The target is an acyl carrier protein from Pseudobdellovibrionaceae.

Target sequence: MNQYSTQVVDIVNNILHEKFEVPKDALVPTANLKEDLQLDSLDFVDMFILLEQETGKNPQNVDFMKIKNLGDIYQLVSELTVQETVN

Starting binder sequence: SPLPEPSEKEIDELIEEALEYAKQYPEEAIEYSKEELRRYAEAYLRRSPVSATALNYFLLALIAYGPPPFPQ

Computed backbone of the complex, before any changes:
Amino acid sequence: MNQYSTQVVDIVNNILHEKFEVPKDALVPTANLKEDLQLDSLDFVDMFILLEQETGKNPQNVDFMKIKNLGDIYQLVSELTVQETVN
Amino acid sequence: SPLPEPSEKEIDELIEEALEYAKQYPEEAIEYSKEELRRYAEAYLRRSPVSATALNYFLLALIAYGPPPFPQ
Repeated sequence: MNQYSTQVVDIVNNILHEKFEVPKDALVPTANLKEDLQLDSLDFVDMFILLEQETGKNPQNVDFMKIKNLGDIYQLVSELTVQETVN
Repeated sequence: SPLPEPSEKEIDELIEEALEYAKQYPEEAIEYSKEELRRYAEAYLRRSPVSATALNYFLLALIAYGPPPFPQ
């Protein structure tokens, strides 16, 4: 298992595969979102909107400058799902 | 019912917040004038109904990743 729960991975990968047509074989934590998965600025916006809908959480204070790889998305979503139980 | 589109005041506030975000990353942030950000915001709003949240993400994405290939 990766360092992220299967729930987090499933949420993110389902969005990328179903909505952005990313092949399942490309969905690895080290994949660069822009260069490997070929997402542009509009794709990022749509992805974060869908993540909010799926998690029920607004990813406030997202630092887009630090989001480069798929693993960074997994980390963000993990924090959103944990934040409800901790904060 | 009407879509929850941002007001002109909200658009202005989001643009200022994006400019402040860019200052945190002086070597990495893509630089835009306020007028450029407004033009991109207006182009994005013309695409479809978008919320203030969507516009916020878009402006931050402009700073971090650069302009999208919008049709003119």

Every structure and outcome described here is a computational prediction, and none is a measurement.

Variant 1 makes two edits in the binder's third helix, p.Ala61Leu and p.Tyr65Phe, and the prediction stays about level. Where Ala61 touches the target's Ser41 and Phe64, the longer leucine reaches a hydrophobic patch formed by Phe44, Val45, Phe48 and Phe64. Phe65 still rests on the target's Phe44 but lacks the hydroxyl that hydrogen-bonds to the backbone of Phe64 and Ile67. The two changes may offset each other. The starting sequence remains the working design.

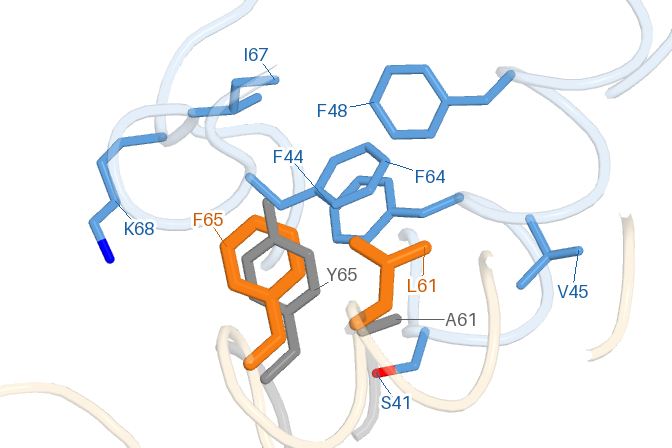
p.Ala61Leu and p.Tyr65Phe near the target's Phe44, Val45, Phe48 and Phe64, with old side chains gray, new ones orange and target residues blue. Only one of the repeated predictions is pictured each time, with dashes for its possible hydrogen bonds; the text counts only contacts that most of the models share.

Variant 2 pairs p.Ala54Arg with p.Ala61Leu, with no real change in the prediction. Arg54 lies against the target's Ile49, as the alanine does, without finding a charged partner. Leu61 reaches the same patch, so that extra packing brings no evident benefit here even with the binder's Tyr65 intact. Neither edit is kept.

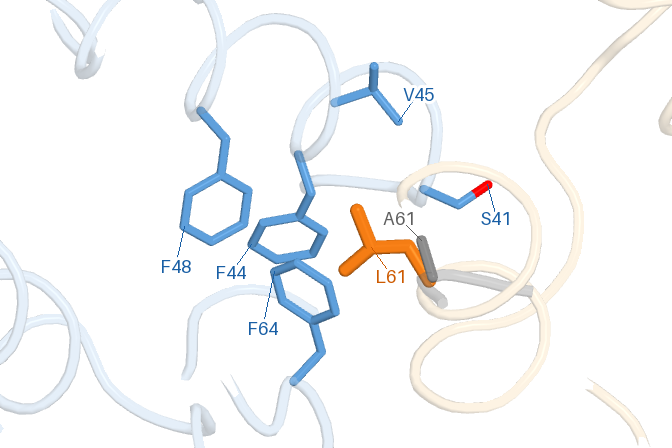
p.Ala61Leu beside the target's Phe44, Val45, Phe48 and Phe64.

Variant 3 combines p.Thr53Arg, p.Ala54Arg, p.Ala61Leu and p.Leu62Met, and comes out ahead in the prediction. Arg53 turns a glancing contact into a salt bridge with the target's Glu52, and Arg54 now pairs with the target's Asp46. Leu61 covers the hydrophobic patch, while Met62 only grazes the target's Ser41. Matching the target's acidic side chains with positive charge is a plausible explanation, though no single edit can take the credit. All four enter the working design.

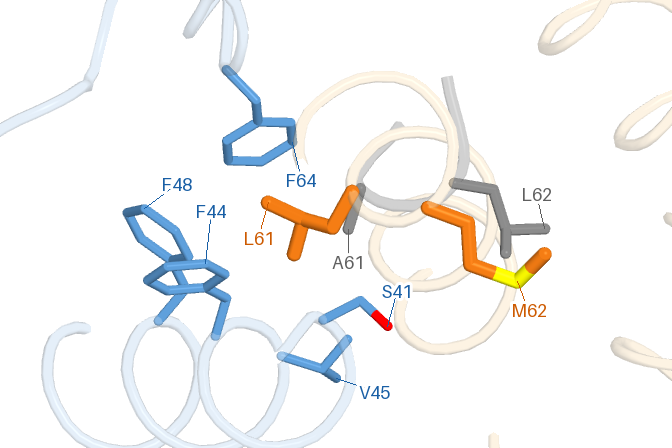
p.Ala61Leu and p.Leu62Met with the target's Ser41, Phe44, Val45, Phe48 and Phe64.

In variant 4, p.Arg53Met and p.Ile63Phe give a predicted loss. Uncharged methionine cannot sustain the salt bridge to the target's Glu52 and merely brushes Asn58. Binder position 63 stays at the fringe of the target's Met65 with either side chain. The missing charge pair is the likelier cause, although the binder's Tyr65 also loses a hydrogen bond to the target's backbone. Both edits are dropped.

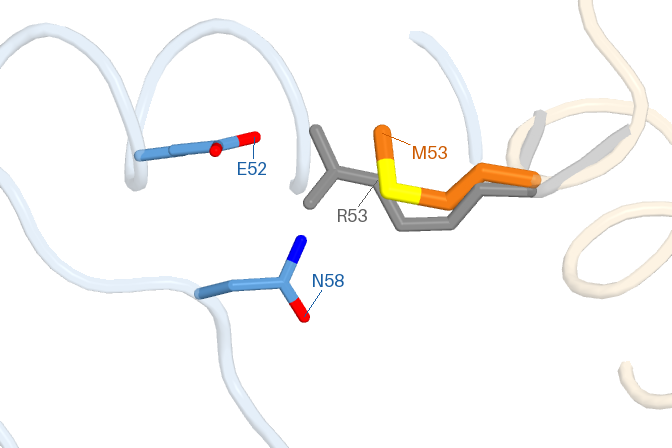
p.Arg53Met near the target's Glu52 and Asn58.

Variant 5, with p.Phe58Ser and p.Phe70Leu, falls far behind in the prediction. Small, polar serine hardly reaches the target's Val45, where the Phe58 ring sits, and Leu70 gives up the binder tail's contact at that position with the target's Leu42. Farther away, the binder's Tyr21 and Tyr25 lose their hydrogen bonds to the target's Asp63, suggesting that removing these rings unsettles the wider interface. The phenylalanines stay.

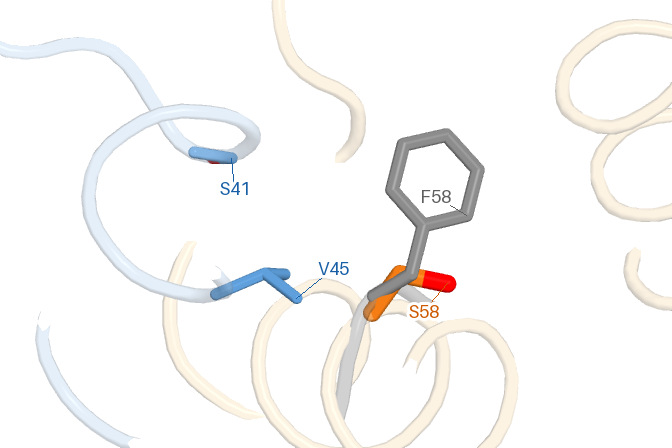
p.Phe58Ser beside the target's Ser41 and Val45.

Variant 6 introduces p.Ala29Val and p.Ile30Pro in a binder loop, for a predicted gain. Valine settles against the target's Met65, which alanine scarcely reaches. Position 30 has no lasting contact with the target before or after, but proline restricts the backbone and might steady the loop. Either effect could contribute, and both edits are carried forward.

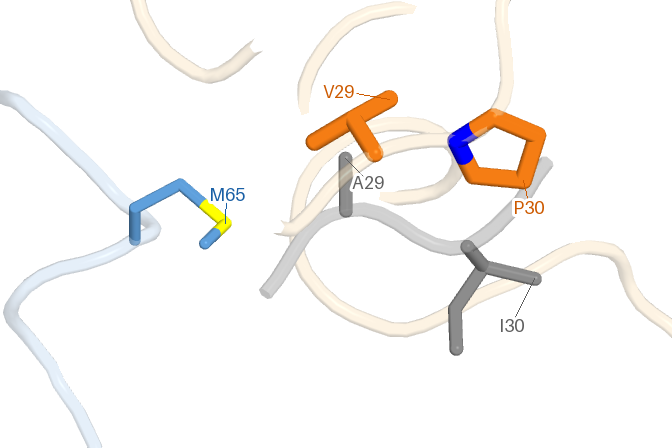
p.Ala29Val and p.Ile30Pro near the target's Met65.

Variant 7 tries p.Arg54Glu and p.Ile63Pro, and the predicted loss is large. Glu54 lies against the target's Val45 and Ile49, but puts a negative charge near Asp46 where arginine makes a salt bridge. Pro63 remains peripheral, yet a proline inside the binder's third helix removes a backbone hydrogen-bond donor and may distort it. Repulsion and helix strain are both plausible, and neither edit is kept.

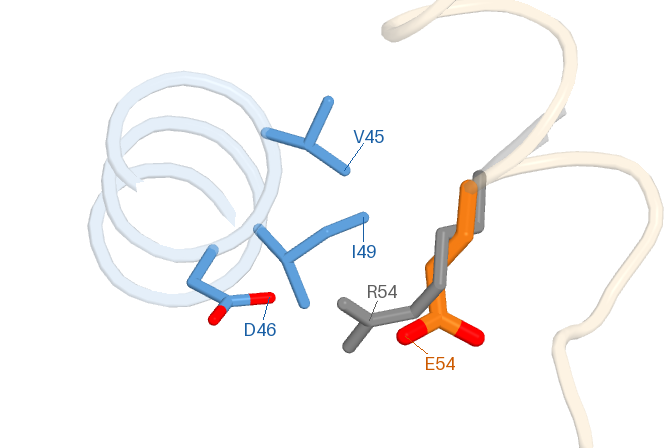
p.Arg54Glu facing the target's Val45, Asp46 and Ile49.

With p.Arg53Ser and p.Arg54Ala, variant 8 comes out behind in the prediction. The salt bridges to the target's Glu52 and Asp46 disappear, and the short replacements only skim its surface. No repelling charge is introduced, so the result suggests that the arginines contribute something of their own, at least as a pair. The working design retains them.

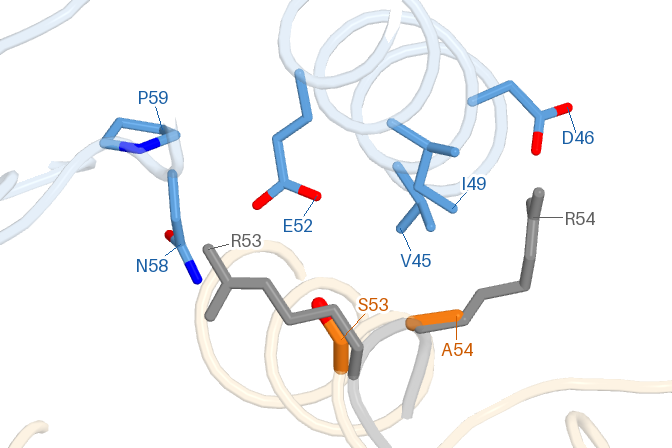
p.Arg53Ser and p.Arg54Ala opposite the target's Asp46, Ile49 and Glu52.

Variant 9 brings p.Ser48Gly together with p.Tyr65Phe and moves ahead in the prediction. Phe65 trades the tyrosine's hydrogen bonds to the target's backbone for nonpolar contact with Ile67, while keeping its place on Phe44 and its own backbone hydrogen bond to Lys34. The binder's Tyr57 also regains contact with the target's Pro59. Gly48 makes no stable target contact, though its flexibility may suit the binder loop it occupies. Both edits join the working design.

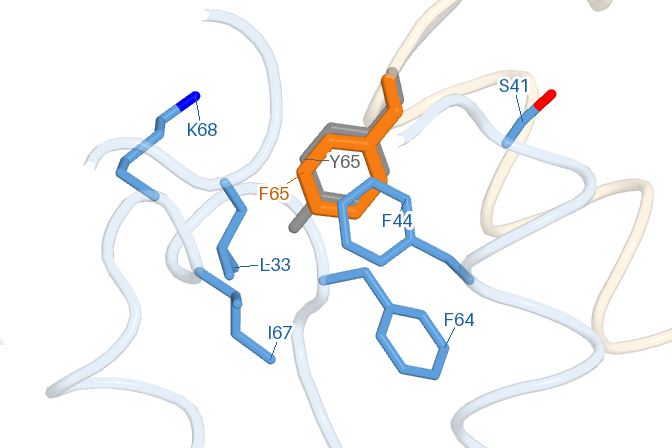
p.Tyr65Phe among the target's Phe44, Phe64 and Ile67.

Variant 10 applies p.Phe65Tyr and p.Pro69Ala, leaving the prediction essentially unchanged. The restored hydroxyl hydrogen-bonds to the backbone of the target's Ile67, and binder position 69 only brushes the target with either residue. Tyrosine and phenylalanine therefore look roughly interchangeable at binder position 65, which hints that Gly48 matters to the previous gain. The working design keeps Phe65 and Pro69.

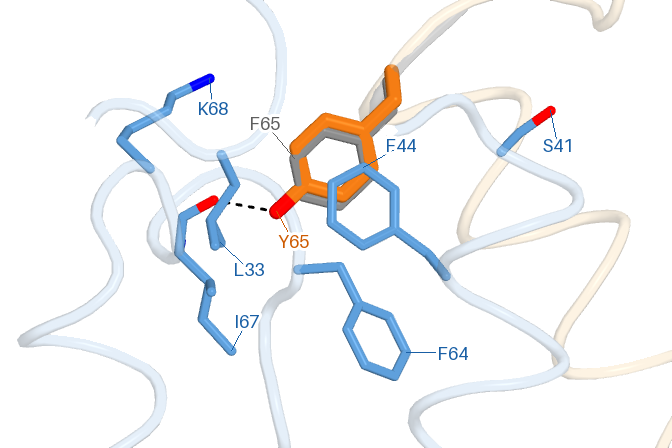
p.Phe65Tyr with the target's Phe44, Phe64 and Ile67.

In variant 11, p.Tyr57Arg and p.Leu61Thr produce a large predicted loss. Tyr57 spreads across the target's Val45, Phe48, Ile49, Pro59 and Phe64 and hydrogen-bonds to Glu52. Arginine keeps only the Phe64 contact and adds a hydrogen bond to Asn58. The shorter Thr61 no longer reaches the target's Phe48, and the binder's Arg54 loses its salt bridge. Polar side chains appear poorly suited to this greasy center, and both edits are discarded.

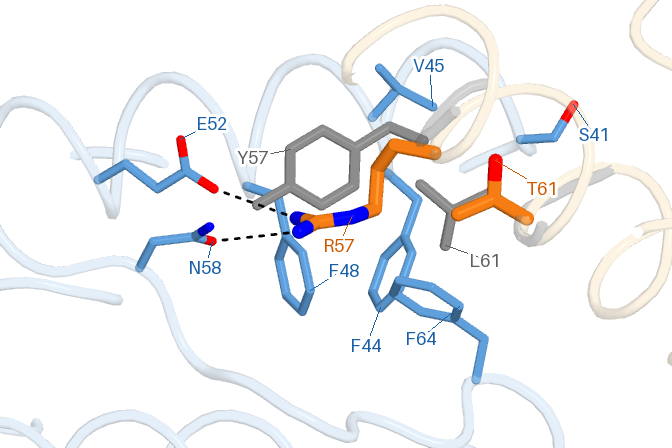
p.Tyr57Arg and p.Leu61Thr near the target's Val45, Phe48, Glu52, Asn58 and Phe64.

Variant 12 carries p.Ser1Met and p.Leu61Ala, and lands far behind in the prediction. Binder residue 1 has no steady contact with the target in either form, so suspicion falls on Ala61, which touches the target's Ser41, Phe44 and Phe64 but leaves Val45 and Phe48. Leucine brings no clear gain in variants 1 and 2, so its value seems to depend on the surrounding residues. The working design is unchanged.

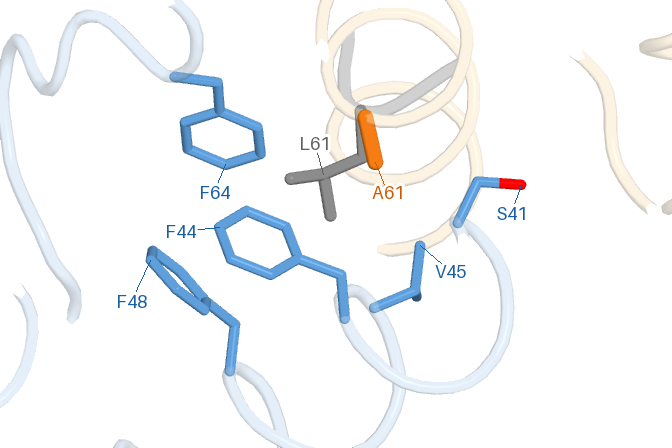
p.Leu61Ala over the target's Ser41, Phe44, Val45, Phe48 and Phe64.

Variant 13 makes p.Glu28Leu and p.Phe65Val, and the result is a predicted gain. Valine gives up the target's Ile67 and nestles against Asp40, Ser41 and Phe44, preserving the backbone hydrogen bond to Lys34. A compact side chain may fit this corner more comfortably. Leu28 has less contact with the target's Met65 than glutamate does, and the binder's Tyr21 and Val29 also lose packing there, so the contacts explain the gain only in part. Both edits are adopted.

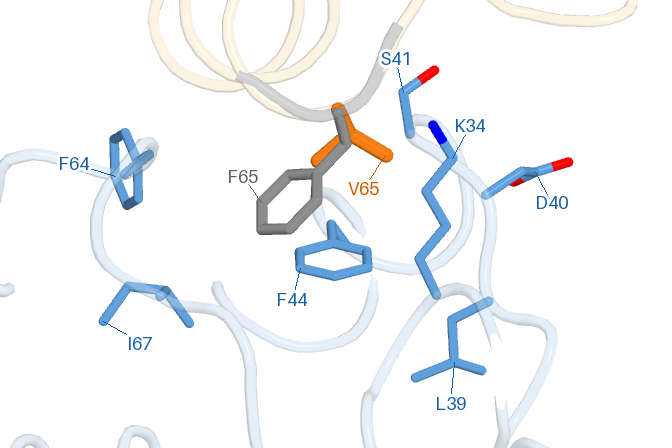
p.Phe65Val beside the target's Lys34, Asp40, Ser41 and Phe44.

Variant 14 tests p.Val29Ile and p.Gly66Ile, and drops far behind in the prediction. Ile29 rests on the target's Met65, while Ile66 adds contact with Lys34, Asp40 and Phe44 and keeps the backbone hydrogen bond to Ser41. However, the binder's neighboring Val65 loses its hold on the target's Lys34 and Ser41. Glycine may permit a close turn at the end of the helix that a branched side chain disrupts, despite the added contacts. Neither edit is retained.

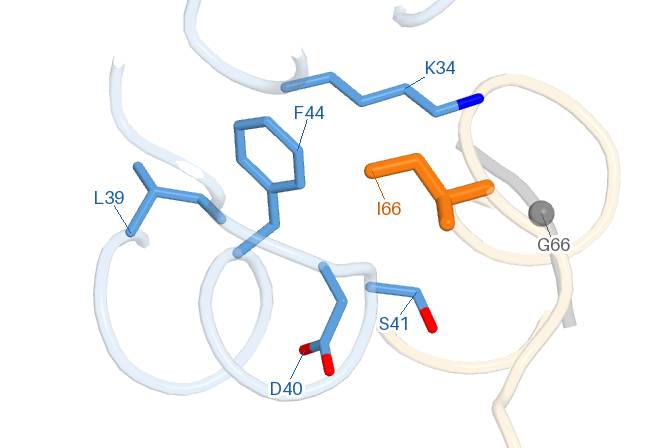
p.Gly66Ile near the target's Lys34, Asp40, Ser41 and Phe44.

In variant 15, p.Leu61Ala and p.Val65Tyr restore two starting residues, at a large predicted loss. Ala61 again falls short of the target's Val45 and Phe48. Tyr65 recovers its hydrogen bonds to the backbone of the target's Phe64 and Ile67 but lacks valine's contacts with Lys34 and Asp40. The echo of variant 12 points toward the missing leucine, though tyrosine may share the blame. Leu61 and Val65 stay.

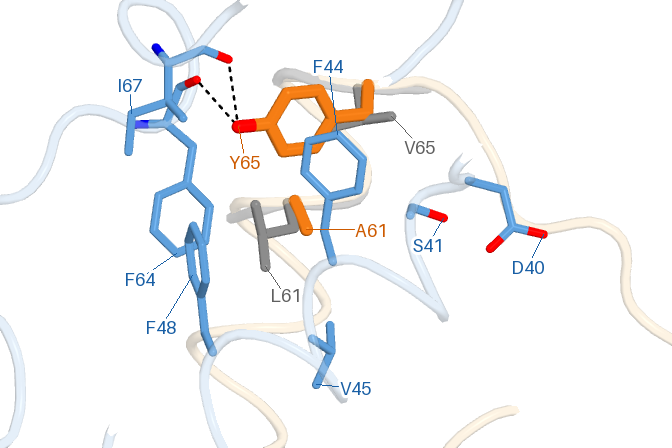
p.Leu61Ala and p.Val65Tyr with the target's Asp40, Phe44, Val45, Phe48, Phe64 and Ile67.

Variant 16 combines p.Tyr25Phe, p.Arg47Ala, p.Tyr57Trp and p.Ala64Gln, and comes out far behind in the prediction. The binder cannot be placed reliably on the target, so the new contacts are unknown. Phe25 lacks the hydroxyl that bonds to the target's Asp63, while Ala47 replaces a residue that only grazes Leu42. The bulkier Trp57 and Gln64 might crowd the surface around the target's Phe64. The cause remains open, and none of these edits is kept.

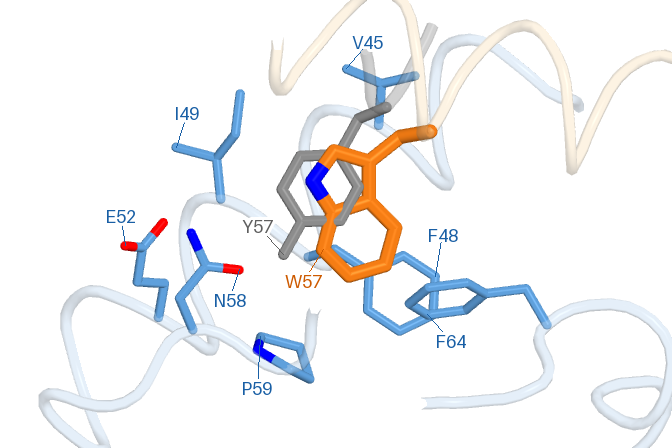
p.Tyr57Trp with the target's Val45, Phe48, Ile49, Glu52, Pro59 and Phe64.

The best design overall is variant 13, which comes out far ahead of the start in the prediction and has a confidently modelled interface. It carries p.Glu28Leu, p.Ala29Val, p.Ile30Pro, p.Ser48Gly, p.Thr53Arg, p.Ala54Arg, p.Ala61Leu, p.Leu62Met and p.Tyr65Val.

Final sequence: SPLPEPSEKEIDELIEEALEYAKQYPELVPEYSKEELRRYAEAYLRRGPVSARRLNYFLLLMIAVGPPPFPQ

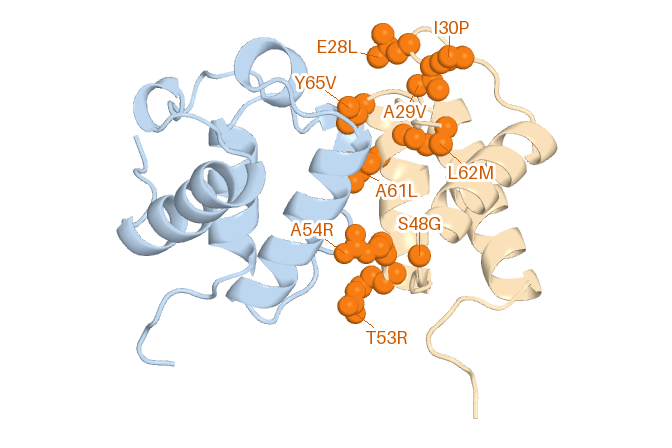
The whole final complex, with the target pale blue, the binder pale orange and side chains that differ from the start as orange spheres.

For this target, the predictions favor a helix that covers the patch around Phe44, Val45, Phe48 and Phe64 with the binder's Tyr57 and Leu61, supported by Leu60 and a small Ala64. At one end, they favor arginines at binder positions 53 and 54, facing the target's Glu52 and Asp46. At the other, a compact Val65 followed by Gly66 lets the binder's backbone hydrogen-bond to the target's Lys34 and Ser41. Along the sides, the binder's Tyr21 and Tyr25 offer hydroxyls to the target's Asp63, while Tyr44, Phe58, Pro68 and Phe70 provide rings to cover Leu42.

The predictions disfavor small or polar replacements at binder positions 57, 58 and 61, removal of the arginines, negative charge near the target's Asp46, proline within the contacting helix and bulk at binder position 66. Each of these appears alongside other edits, so they are best treated as likely risks.